Q: The target is a secreted protein with this sequence: MHDEFLCHVTAYGTCGGRRIGVPLGTYRAPTLALALWWLRDRASWIAERLDPHPEAEHFPPSALVPVAATVPDVPTVLRTWCGDARQQELVAEQLAAGRLIRIATSDDTTEYELLAESIDAMRMQRTIPALVVPVA

The starting antibody Fv is: VH: EVQLVESGGGLVQPGGSLRLSCAASGFTISSYGIHWVRQAPGKGLEWVAATLPDLGFTTYADSVKGRFTISADTSKNTAYLQMNSLRAEDTAVYYCARLGFSSSASGNYWGQGTLVTVSS VL: DIQMTQSPSSLSASVGDRVTITCRASQSIYDFLAWYQQKPGKAPKLLIYSADLLASGVPSRFSGSRSGTDFTLTISSLQPEDFATYYCQQNQIPFTFGQGTKVEIK

Predicted starting complex, target first:
Amino acid sequence: MHDEFLCHVTAYGTCGGRRIGVPLGTYRAPTLALALWWLRDRASWIAERLDPHPEAEHFPPSALVPVAATVPDVPTVLRTWCGDARQQELVAEQLAAGRLIRIATSDDTTEYELLAESIDAMRMQRTIPALVVPVA
Amino acid sequence: EVQLVESGGGLVQPGGSLRLSCAASGFTISSYGIHWVRQAPGKGLEWVAATLPDLGFTTYADSVKGRFTISADTSKNTAYLQMNSLRAEDTAVYYCARLGFSSSASGNYWGQGTLVTVSS
Amino acid sequence: DIQMTQSPSSLSASVGDRVTITCRASQSIYDFLAWYQQKPGKAPKLLIYSADLLASGVPSRFSGSRSGTDFTLTISSLQPEDFATYYCQQNQIPFTFGQGTKVEIK
Repeated sequence: MHDEFLCHVTAYGTCGGRRIGVPLGTYRAPTLALALWWLRDRASWIAERLDPHPEAEHFPPSALVPVAATVPDVPTVLRTWCGDARQQELVAEQLAAGRLIRIATSDDTTEYELLAESIDAMRMQRTIPALVVPVA
Repeated sequence: EVQLVESGGGLVQPGGSLRLSCAASGFTISSYGIHWVRQAPGKGLEWVAATLPDLGFTTYADSVKGRFTISADTSKNTAYLQMNSLRAEDTAVYYCARLGFSSSASGNYWGQGTLVTVSS
Repeated sequence: DIQMTQSPSSLSASVGDRVTITCRASQSIYDFLAWYQQKPGKAPKLLIYSADLLASGVPSRFSGSRSGTDFTLTISSLQPEDFATYYCQQNQIPFTFGQGTKVEIK
């Protein structure tokens, strides 16, 4: 169609009391469906890097970061979001309505933030308060 | 075991039509990106179209927009490529593939290909 | 559209050689890059996904790397079964492929 969507994924850490972001990807999606698919794919990719499936065979050892038992389980939160049909429908509806979509979750050291927004909505300054997906 | 089997290729005259089928097994196509990728004889790979059925999504390469239509019938677990107004440059082996962006969860699976020849 | 410039278009090598193939993206694609091997009459076979991750069942002599928009496929010690054509693919729809690199016996 004619509307496009800007998608961003960023990992934020703290260094010396400052929040430092490392971009993990951007995508100018030609359609809403591609934006949603890309976000699910990036969420799955983060989850695989942090807690690879037992059959995941090809992550380098330095890409595997154990999650401490006392912190939110980022892989579980992201995988749950990817598989939650009601959340996916809600995100699709709100994104189509011009809302900034923000999915964020964190462990002790890193916050992962996935963002999407309609380019048409940005240009018309029709920004509605962001949808923030709850994190565990 | 994930498998994709293409069918429906053949010889067709310029301006004609063909419908290719991609029968999937070992997974339900509704939740996965199904793509068509073609390769002209002796040439490289060219992405043609994609669908993600659970999002009602289709998209096309510029070279085929308005002439080709990708679709899926989830009750038959089959994707299709309807090719209209065929031209000589559409001559290629057409592969059906299950592809994703980056996650290994999407997998990377290709069919054997089906040959479409557009010739007078 | 994102263009992938793959080089070389062909190369000749002997068994045991180290082979390097490069792709350059026309804009940042992060790690959205796959490498494929294709033999005549067959579908492409995934070697590397996410720029540097080895696909299931692919020998460890294959590796991928990224520096900015430059991507490299390396075969550390070429084997007889590695004579094939190799393609890079950027994985942000609409997908685009490099032109291919034919690896031939010297």

A: Every structure and outcome here comes from a prediction model, and real binding may differ.

Q: With each chain numbered sequentially, what does changing heavy serine 103 to tryptophan do?

A: This CDR-H3 serine makes a backbone hydrogen bond with target Asp41. The edit is predicted to impair binding. Tryptophan finds no stable contact, and light Tyr30 loses target Pro23, suggesting that the bulky ring is hard to accommodate.

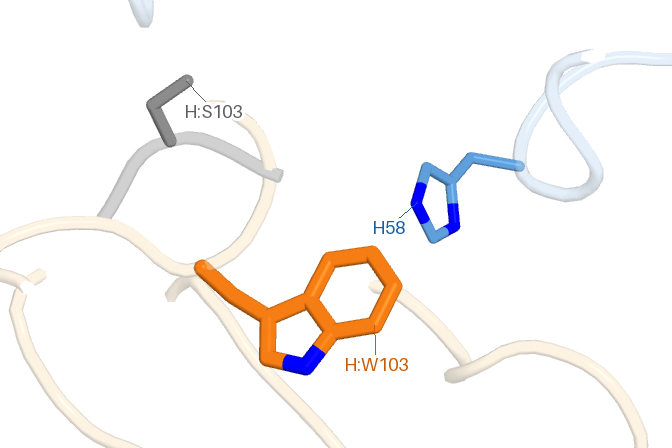
Heavy serine 103 to tryptophan near target His58, with the old binder overlaid on the new pose, the old side chain gray, the new orange and target residues blue. Each close-up shows one of several predicted models, with close polar atoms joined by dashes; a bond that most other predictions lack is treated as absent in the text.

Q: What about heavy serine 102 to arginine?

A: The serine hydrogen-bonds to target Asp41 and Arg42, with a backbone bond to Asp41 too. Arginine is predicted to impair binding greatly. The binder cannot be placed reliably, so crowding and repulsion from Arg42 are only possible explanations.

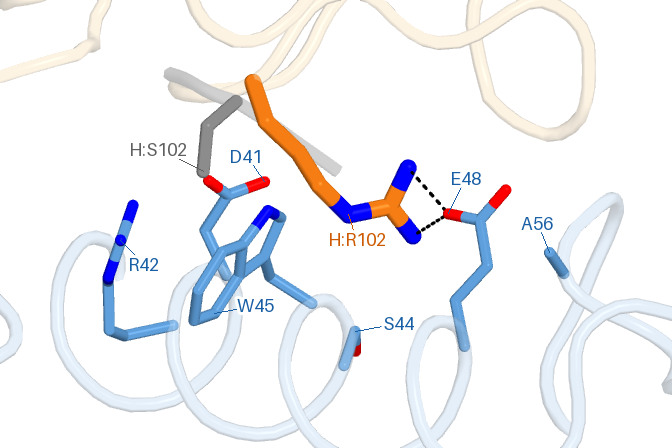
Heavy serine 102 to arginine, with target Asp41, Arg42, Trp45 and Glu48.

Q: And heavy serine 102 to lysine?

A: Replacing the same link to target Asp41 and Arg42, lysine is also predicted to impair binding severely. The pose is again uncertain, but a long, positive side chain seems unsuitable.

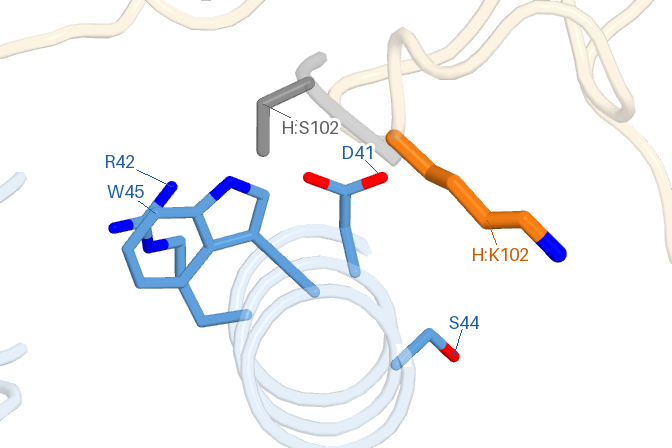
Heavy serine 102 to lysine, with target Asp41, Arg42, Ser44 and Trp45.

Q: How does heavy serine 102 to glutamine fare?

A: It is predicted to impair binding, though less drastically. Glutamine keeps the backbone bond to target Asp41 and rests against Trp45, but loses the serine's other hydrogen bonds. Together, these variants suggest that length hurts here and positive charge adds to the cost.

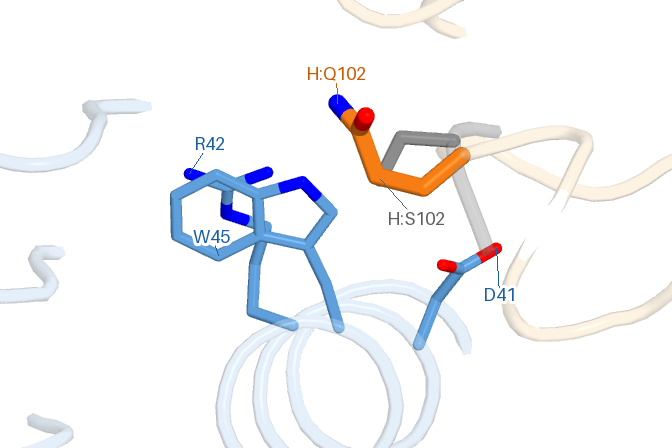
Heavy serine 102 to glutamine, with target Asp41, Arg42 and Trp45.

Q: What happens with heavy phenylalanine 101 to tyrosine?

A: This CDR-H3 ring sits against target Tyr27, Trp37, Trp38 and Asp41. The edit is predicted to impair binding. Tyrosine loses the Tyr27 contact, and light Leu53 parts from target Pro60. The added hydroxyl probably fits this largely aromatic pocket poorly.

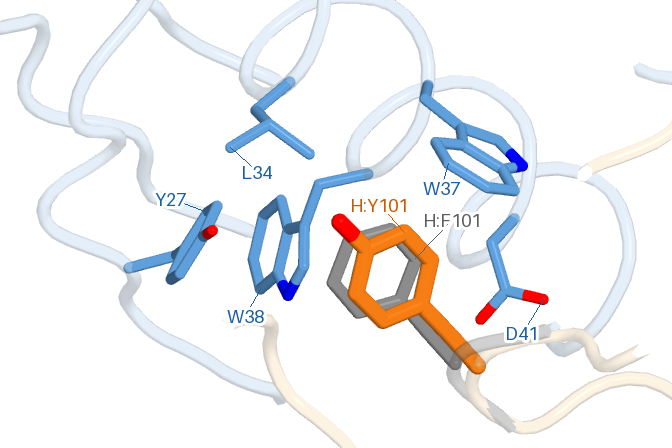
Heavy phenylalanine 101 to tyrosine, with target Tyr27, Trp37, Trp38 and Asp41.

Q: And heavy glycine 100 to aspartate?

A: The glycine only grazes target Trp37. Predicted binding is essentially unchanged, and the template stays. Aspartate lies near the like-charged target Asp41, and light Leu53 loses target Phe59 and Pro60, so the contacts do not explain this tolerance.

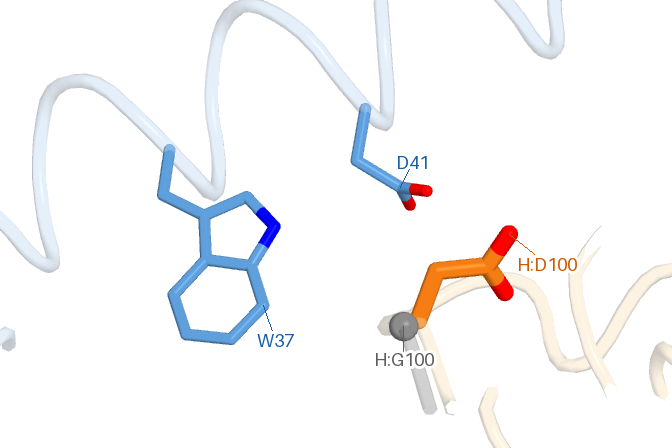
Heavy glycine 100 to aspartate, with target Trp37 and Asp41.

Q: What does heavy leucine 52 to isoleucine do?

A: This CDR-H2 leucine lies against target Trp37. Isoleucine is predicted to impair binding. It still reaches Trp37, and heavy Ser104 gains packing against target Glu48, but heavy Phe57 loses Trp37, while light Tyr30 and Leu53 lose target Pro23 and Phe59, respectively. Branching nearer the backbone may disturb the surrounding fit.

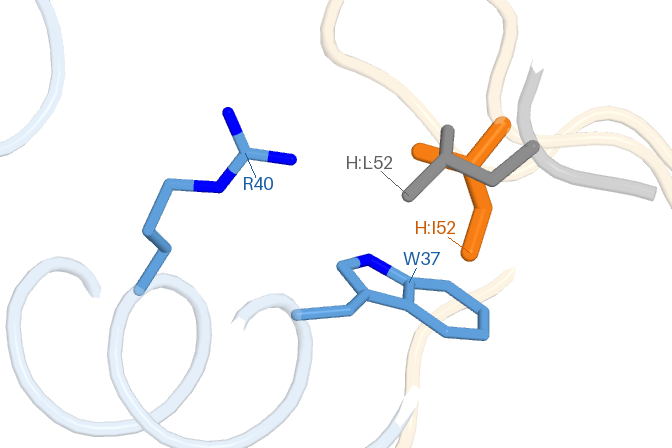
Heavy leucine 52 to isoleucine, with target Trp37 and Arg40.

Q: What about light phenylalanine 95 to tyrosine?

A: This CDR-L3 residue has no consistent contact with the target. The edit is predicted to improve binding, and the variant becomes the template. Tyrosine makes no consistent contact either, and light Leu53 loses target Phe59. The contacts leave the gain unexplained; an effect within the antibody is possible.

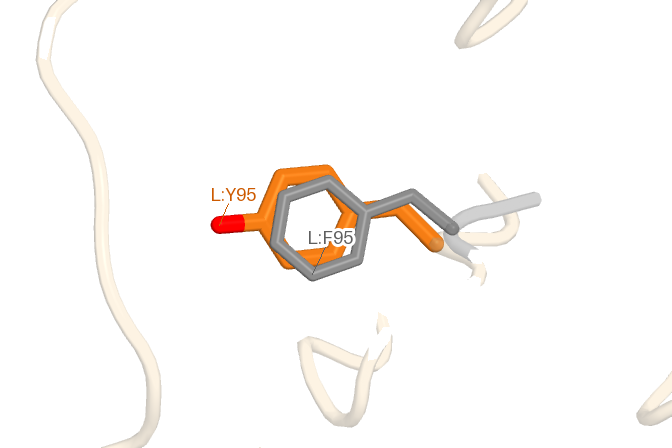
Light phenylalanine 95 to tyrosine, with no target residue near enough to show.

Q: On this template, how does heavy serine 103 to tryptophan fare?

A: The serine now bonds to target Asp41 through backbone and side chain, and touches Ser44 and Trp45. Tryptophan is again predicted to impair binding. It still bonds to Asp41 and contacts Ser44, Trp45 and Glu48, while heavy Asp54 gains a salt bridge with target Arg40. However, heavy Ser102 and Ser104 lose their hydrogen bonds to target Arg42 and Glu48, respectively. The ring's bulk seems to disrupt its neighbors.

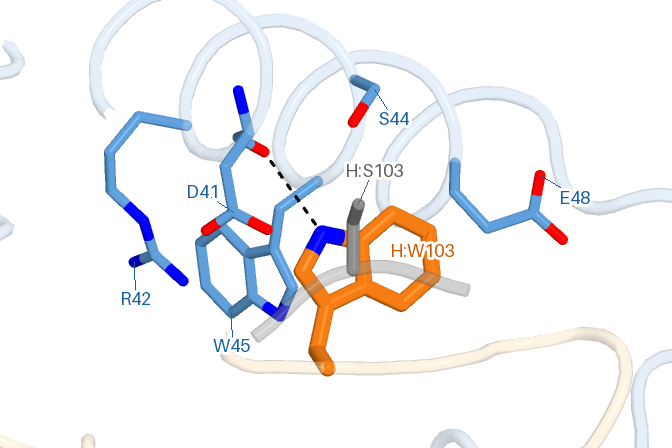
Heavy serine 103 to tryptophan, with target Asp41, Ser44, Trp45 and Glu48.

Q: And heavy glycine 100 to proline?

A: Despite glycine's marginal contact with target Trp37, this is predicted to impair binding greatly. Proline only brushes target Asp41. The heavy Asp54 bridge to target Arg40 appears, but heavy Ser103 loses its backbone bond to Asp41 and its contact with target Ser44, and heavy Ser104 loses its backbone bond to target Glu48. Since aspartate is tolerated, proline's constrained backbone is the likely problem.

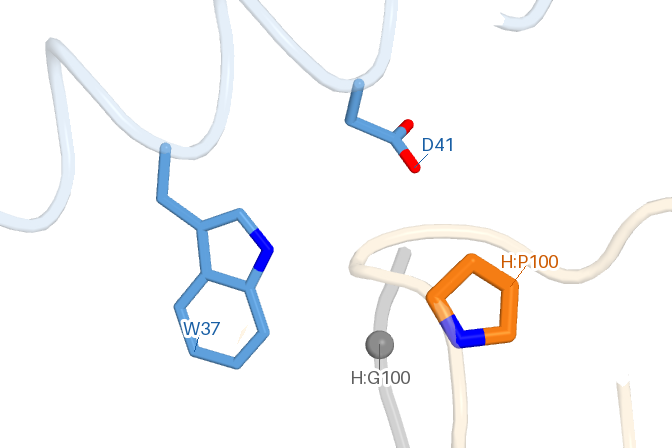
Heavy glycine 100 to proline, with target Trp37 and Asp41.

Q: What happens with light phenylalanine 32 to isoleucine?

A: This CDR-L1 ring contacts target Trp38 and Arg42. The edit is predicted to impair binding sharply. Isoleucine keeps only Trp38, perhaps because it lacks the broad aromatic face that suits arginine's positive group.

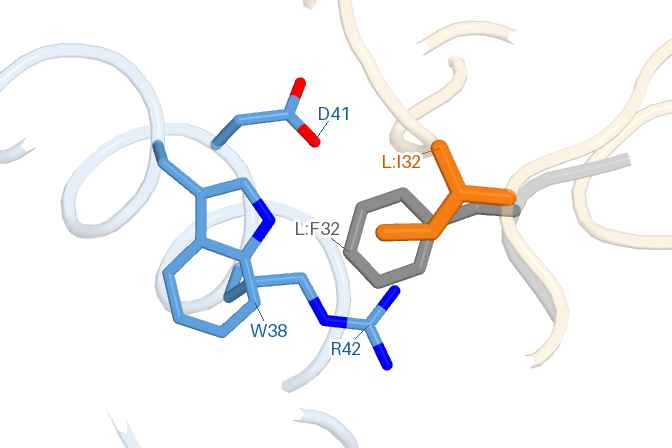
Light phenylalanine 32 to isoleucine, with target Trp38, Asp41 and Arg42.

Q: What does heavy phenylalanine 101 to tyrosine do on the current template?

A: The ring still touches target Tyr27, Trp37, Trp38 and Asp41. This time the edit is predicted to impair binding greatly. Tyrosine gains a backbone bond to Asp41 but loses Tyr27 and Trp38. Heavy Ser102 stops bonding to target Arg42, and heavy Ser103 to Asp41. New contacts, including the heavy Asp54 bridge to target Arg40, do not compensate. The hydroxyl again seems to unsettle the ring's fit.

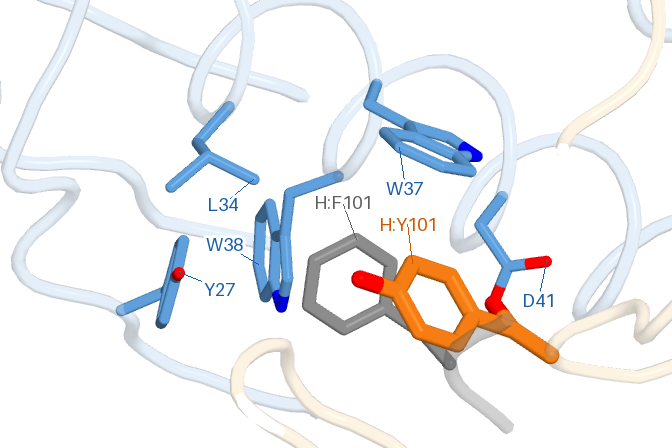
Heavy phenylalanine 101 to tyrosine, with target Tyr27, Trp37, Trp38 and Asp41.

Q: What about heavy histidine 35 to leucine?

A: This CDR-H1 histidine makes only glancing contact with target Trp37. Leucine is predicted to impair binding severely. No dependable pose emerges, so the cause is unclear, though histidine may support the binding loops.

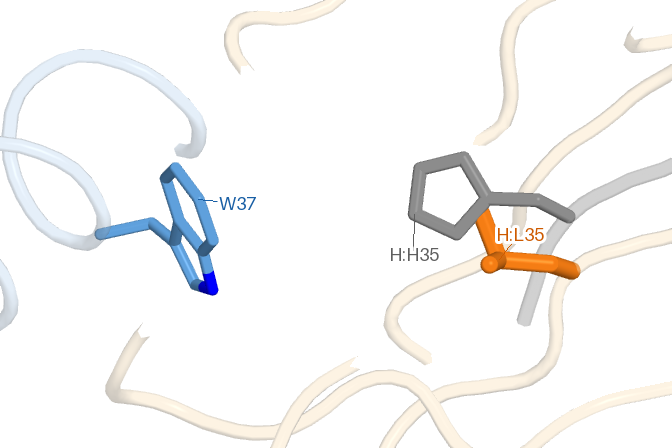
Heavy histidine 35 to leucine, with target Trp37.

Q: And heavy serine 104 to glutamine?

A: The serine holds target Glu48 through backbone and side-chain hydrogen bonds. The edit is predicted to impair binding. Only the backbone bond survives, probably because glutamine's polar end reaches too far.

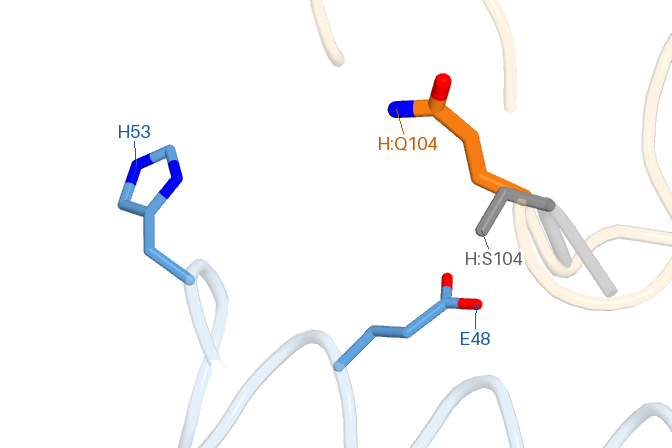
Heavy serine 104 to glutamine, with target Glu48 and His53.

Q: How does heavy threonine 58 to serine fare?

A: This CDR-H2 threonine makes no lasting target contact. Serine is predicted to improve binding, so this variant becomes the template. The serine also stays clear of the target, but heavy Leu55 now reaches target Trp37. Removing a methyl group may let the loop settle closer.

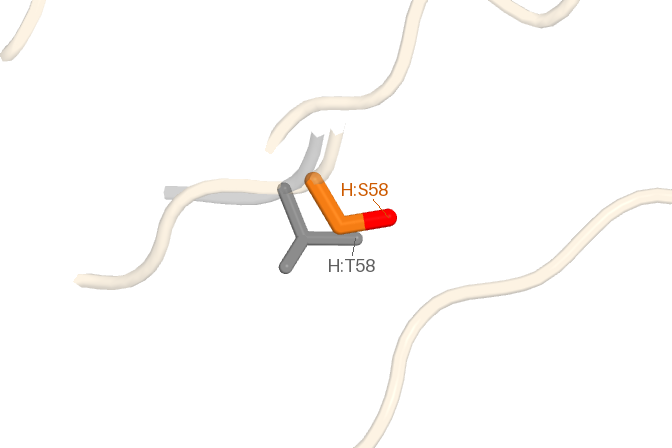
Heavy threonine 58 to serine, with no target residue near enough to show.

Q: What happens with light phenylalanine 32 to aspartate?

A: Replacing the ring that lies against target Trp38 and Arg42 is predicted to impair binding greatly. Aspartate forms a salt bridge with Arg42, and heavy Asp54 forms one with target Arg40, but the Trp38 contact goes and the pose moves. Heavy Ser103 loses target Ser44, and heavy Ser104 its bonds to target Glu48. Charge pairing apparently cannot replace the ring's packing.

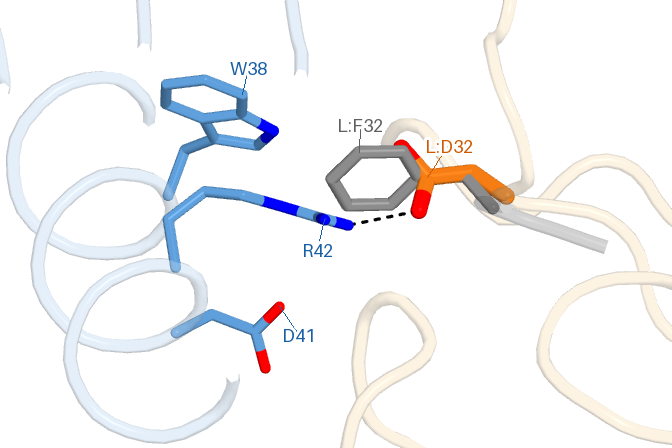
Light phenylalanine 32 to aspartate, with target Trp38, Asp41 and Arg42.

Q: And light phenylalanine 32 to leucine?

A: With the same ring removed, a large loss of binding is predicted. Leucine keeps target Arg42 but not Trp38, and heavy Ser103 loses a hydrogen bond to target Asp41. None of the replacements spans both Trp38 and Arg42, suggesting that the ring's shape matters.

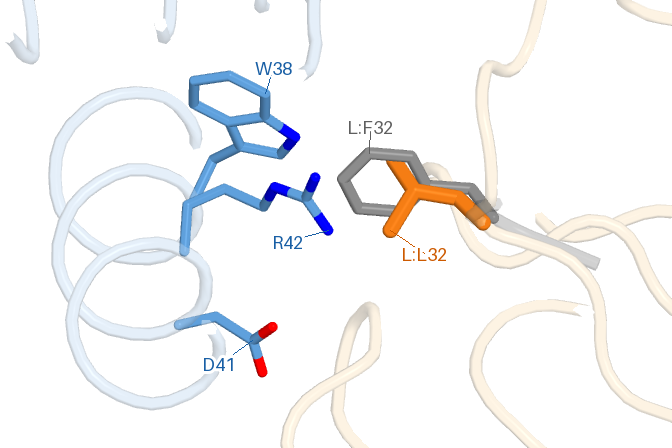
Light phenylalanine 32 to leucine, with target Trp38, Asp41 and Arg42.

Q: Which design is best overall?

A: It carries light phenylalanine 95 to tyrosine and heavy threonine 58 to serine. It is predicted to bind far better than the start, with moderate confidence in the interface. Its sequence is: VH: EVQLVESGGGLVQPGGSLRLSCAASGFTISSYGIHWVRQAPGKGLEWVAATLPDLGFSTYADSVKGRFTISADTSKNTAYLQMNSLRAEDTAVYYCARLGFSSSASGNYWGQGTLVTVSS VL: DIQMTQSPSSLSASVGDRVTITCRASQSIYDFLAWYQQKPGKAPKLLIYSADLLASGVPSRFSGSRSGTDFTLTISSLQPEDFATYYCQQNQIPYTFGQGTKVEIK

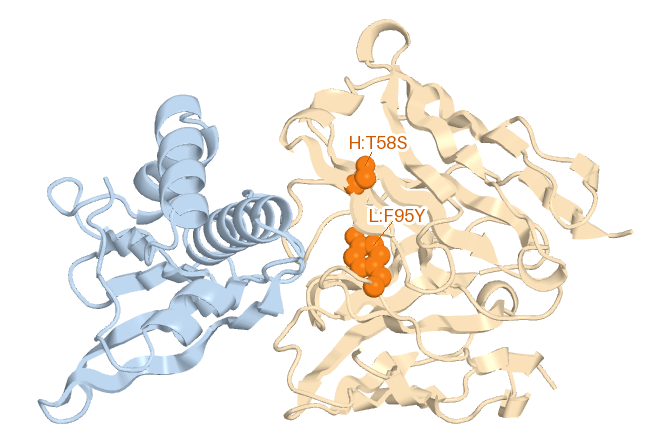
The final complex, with the target pale blue, the binder pale orange and the changed side chains as orange spheres.

Q: What does this target want from a binder?

A: The predictions favor hydrophobic packing around the target's helical Trp37 and Trp38, beside a close polar fit. Phenylalanine suits heavy 101, reaching both tryptophans and target Tyr27, and light 32, spanning Trp38 and Arg42. Heavy Leu52, Leu55 and Phe57 and light Ile93 also cover Trp37. Small serines at heavy 102 to 104 supply hydrogen bonds to target Asp41, Arg42 and Glu48.

Other contacts are modelled but untested by edits: light Tyr30 lies along the target strand from Pro23 to Thr26, light Gln92 bonds to target Trp38, and light Asp31 and Asp52 pair with target Arg42 and Arg49, respectively.

The predictions disfavor longer side chains in the serine stretch, especially positive ones at heavy 102. They also disfavor tyrosine at heavy 101, proline at heavy 100, isoleucine at heavy 52, leucine at heavy 35 and loss of the ring at light 32. They favor keeping the contacting residues and making conservative edits just outside the interface, as with light Tyr95 and heavy Ser58.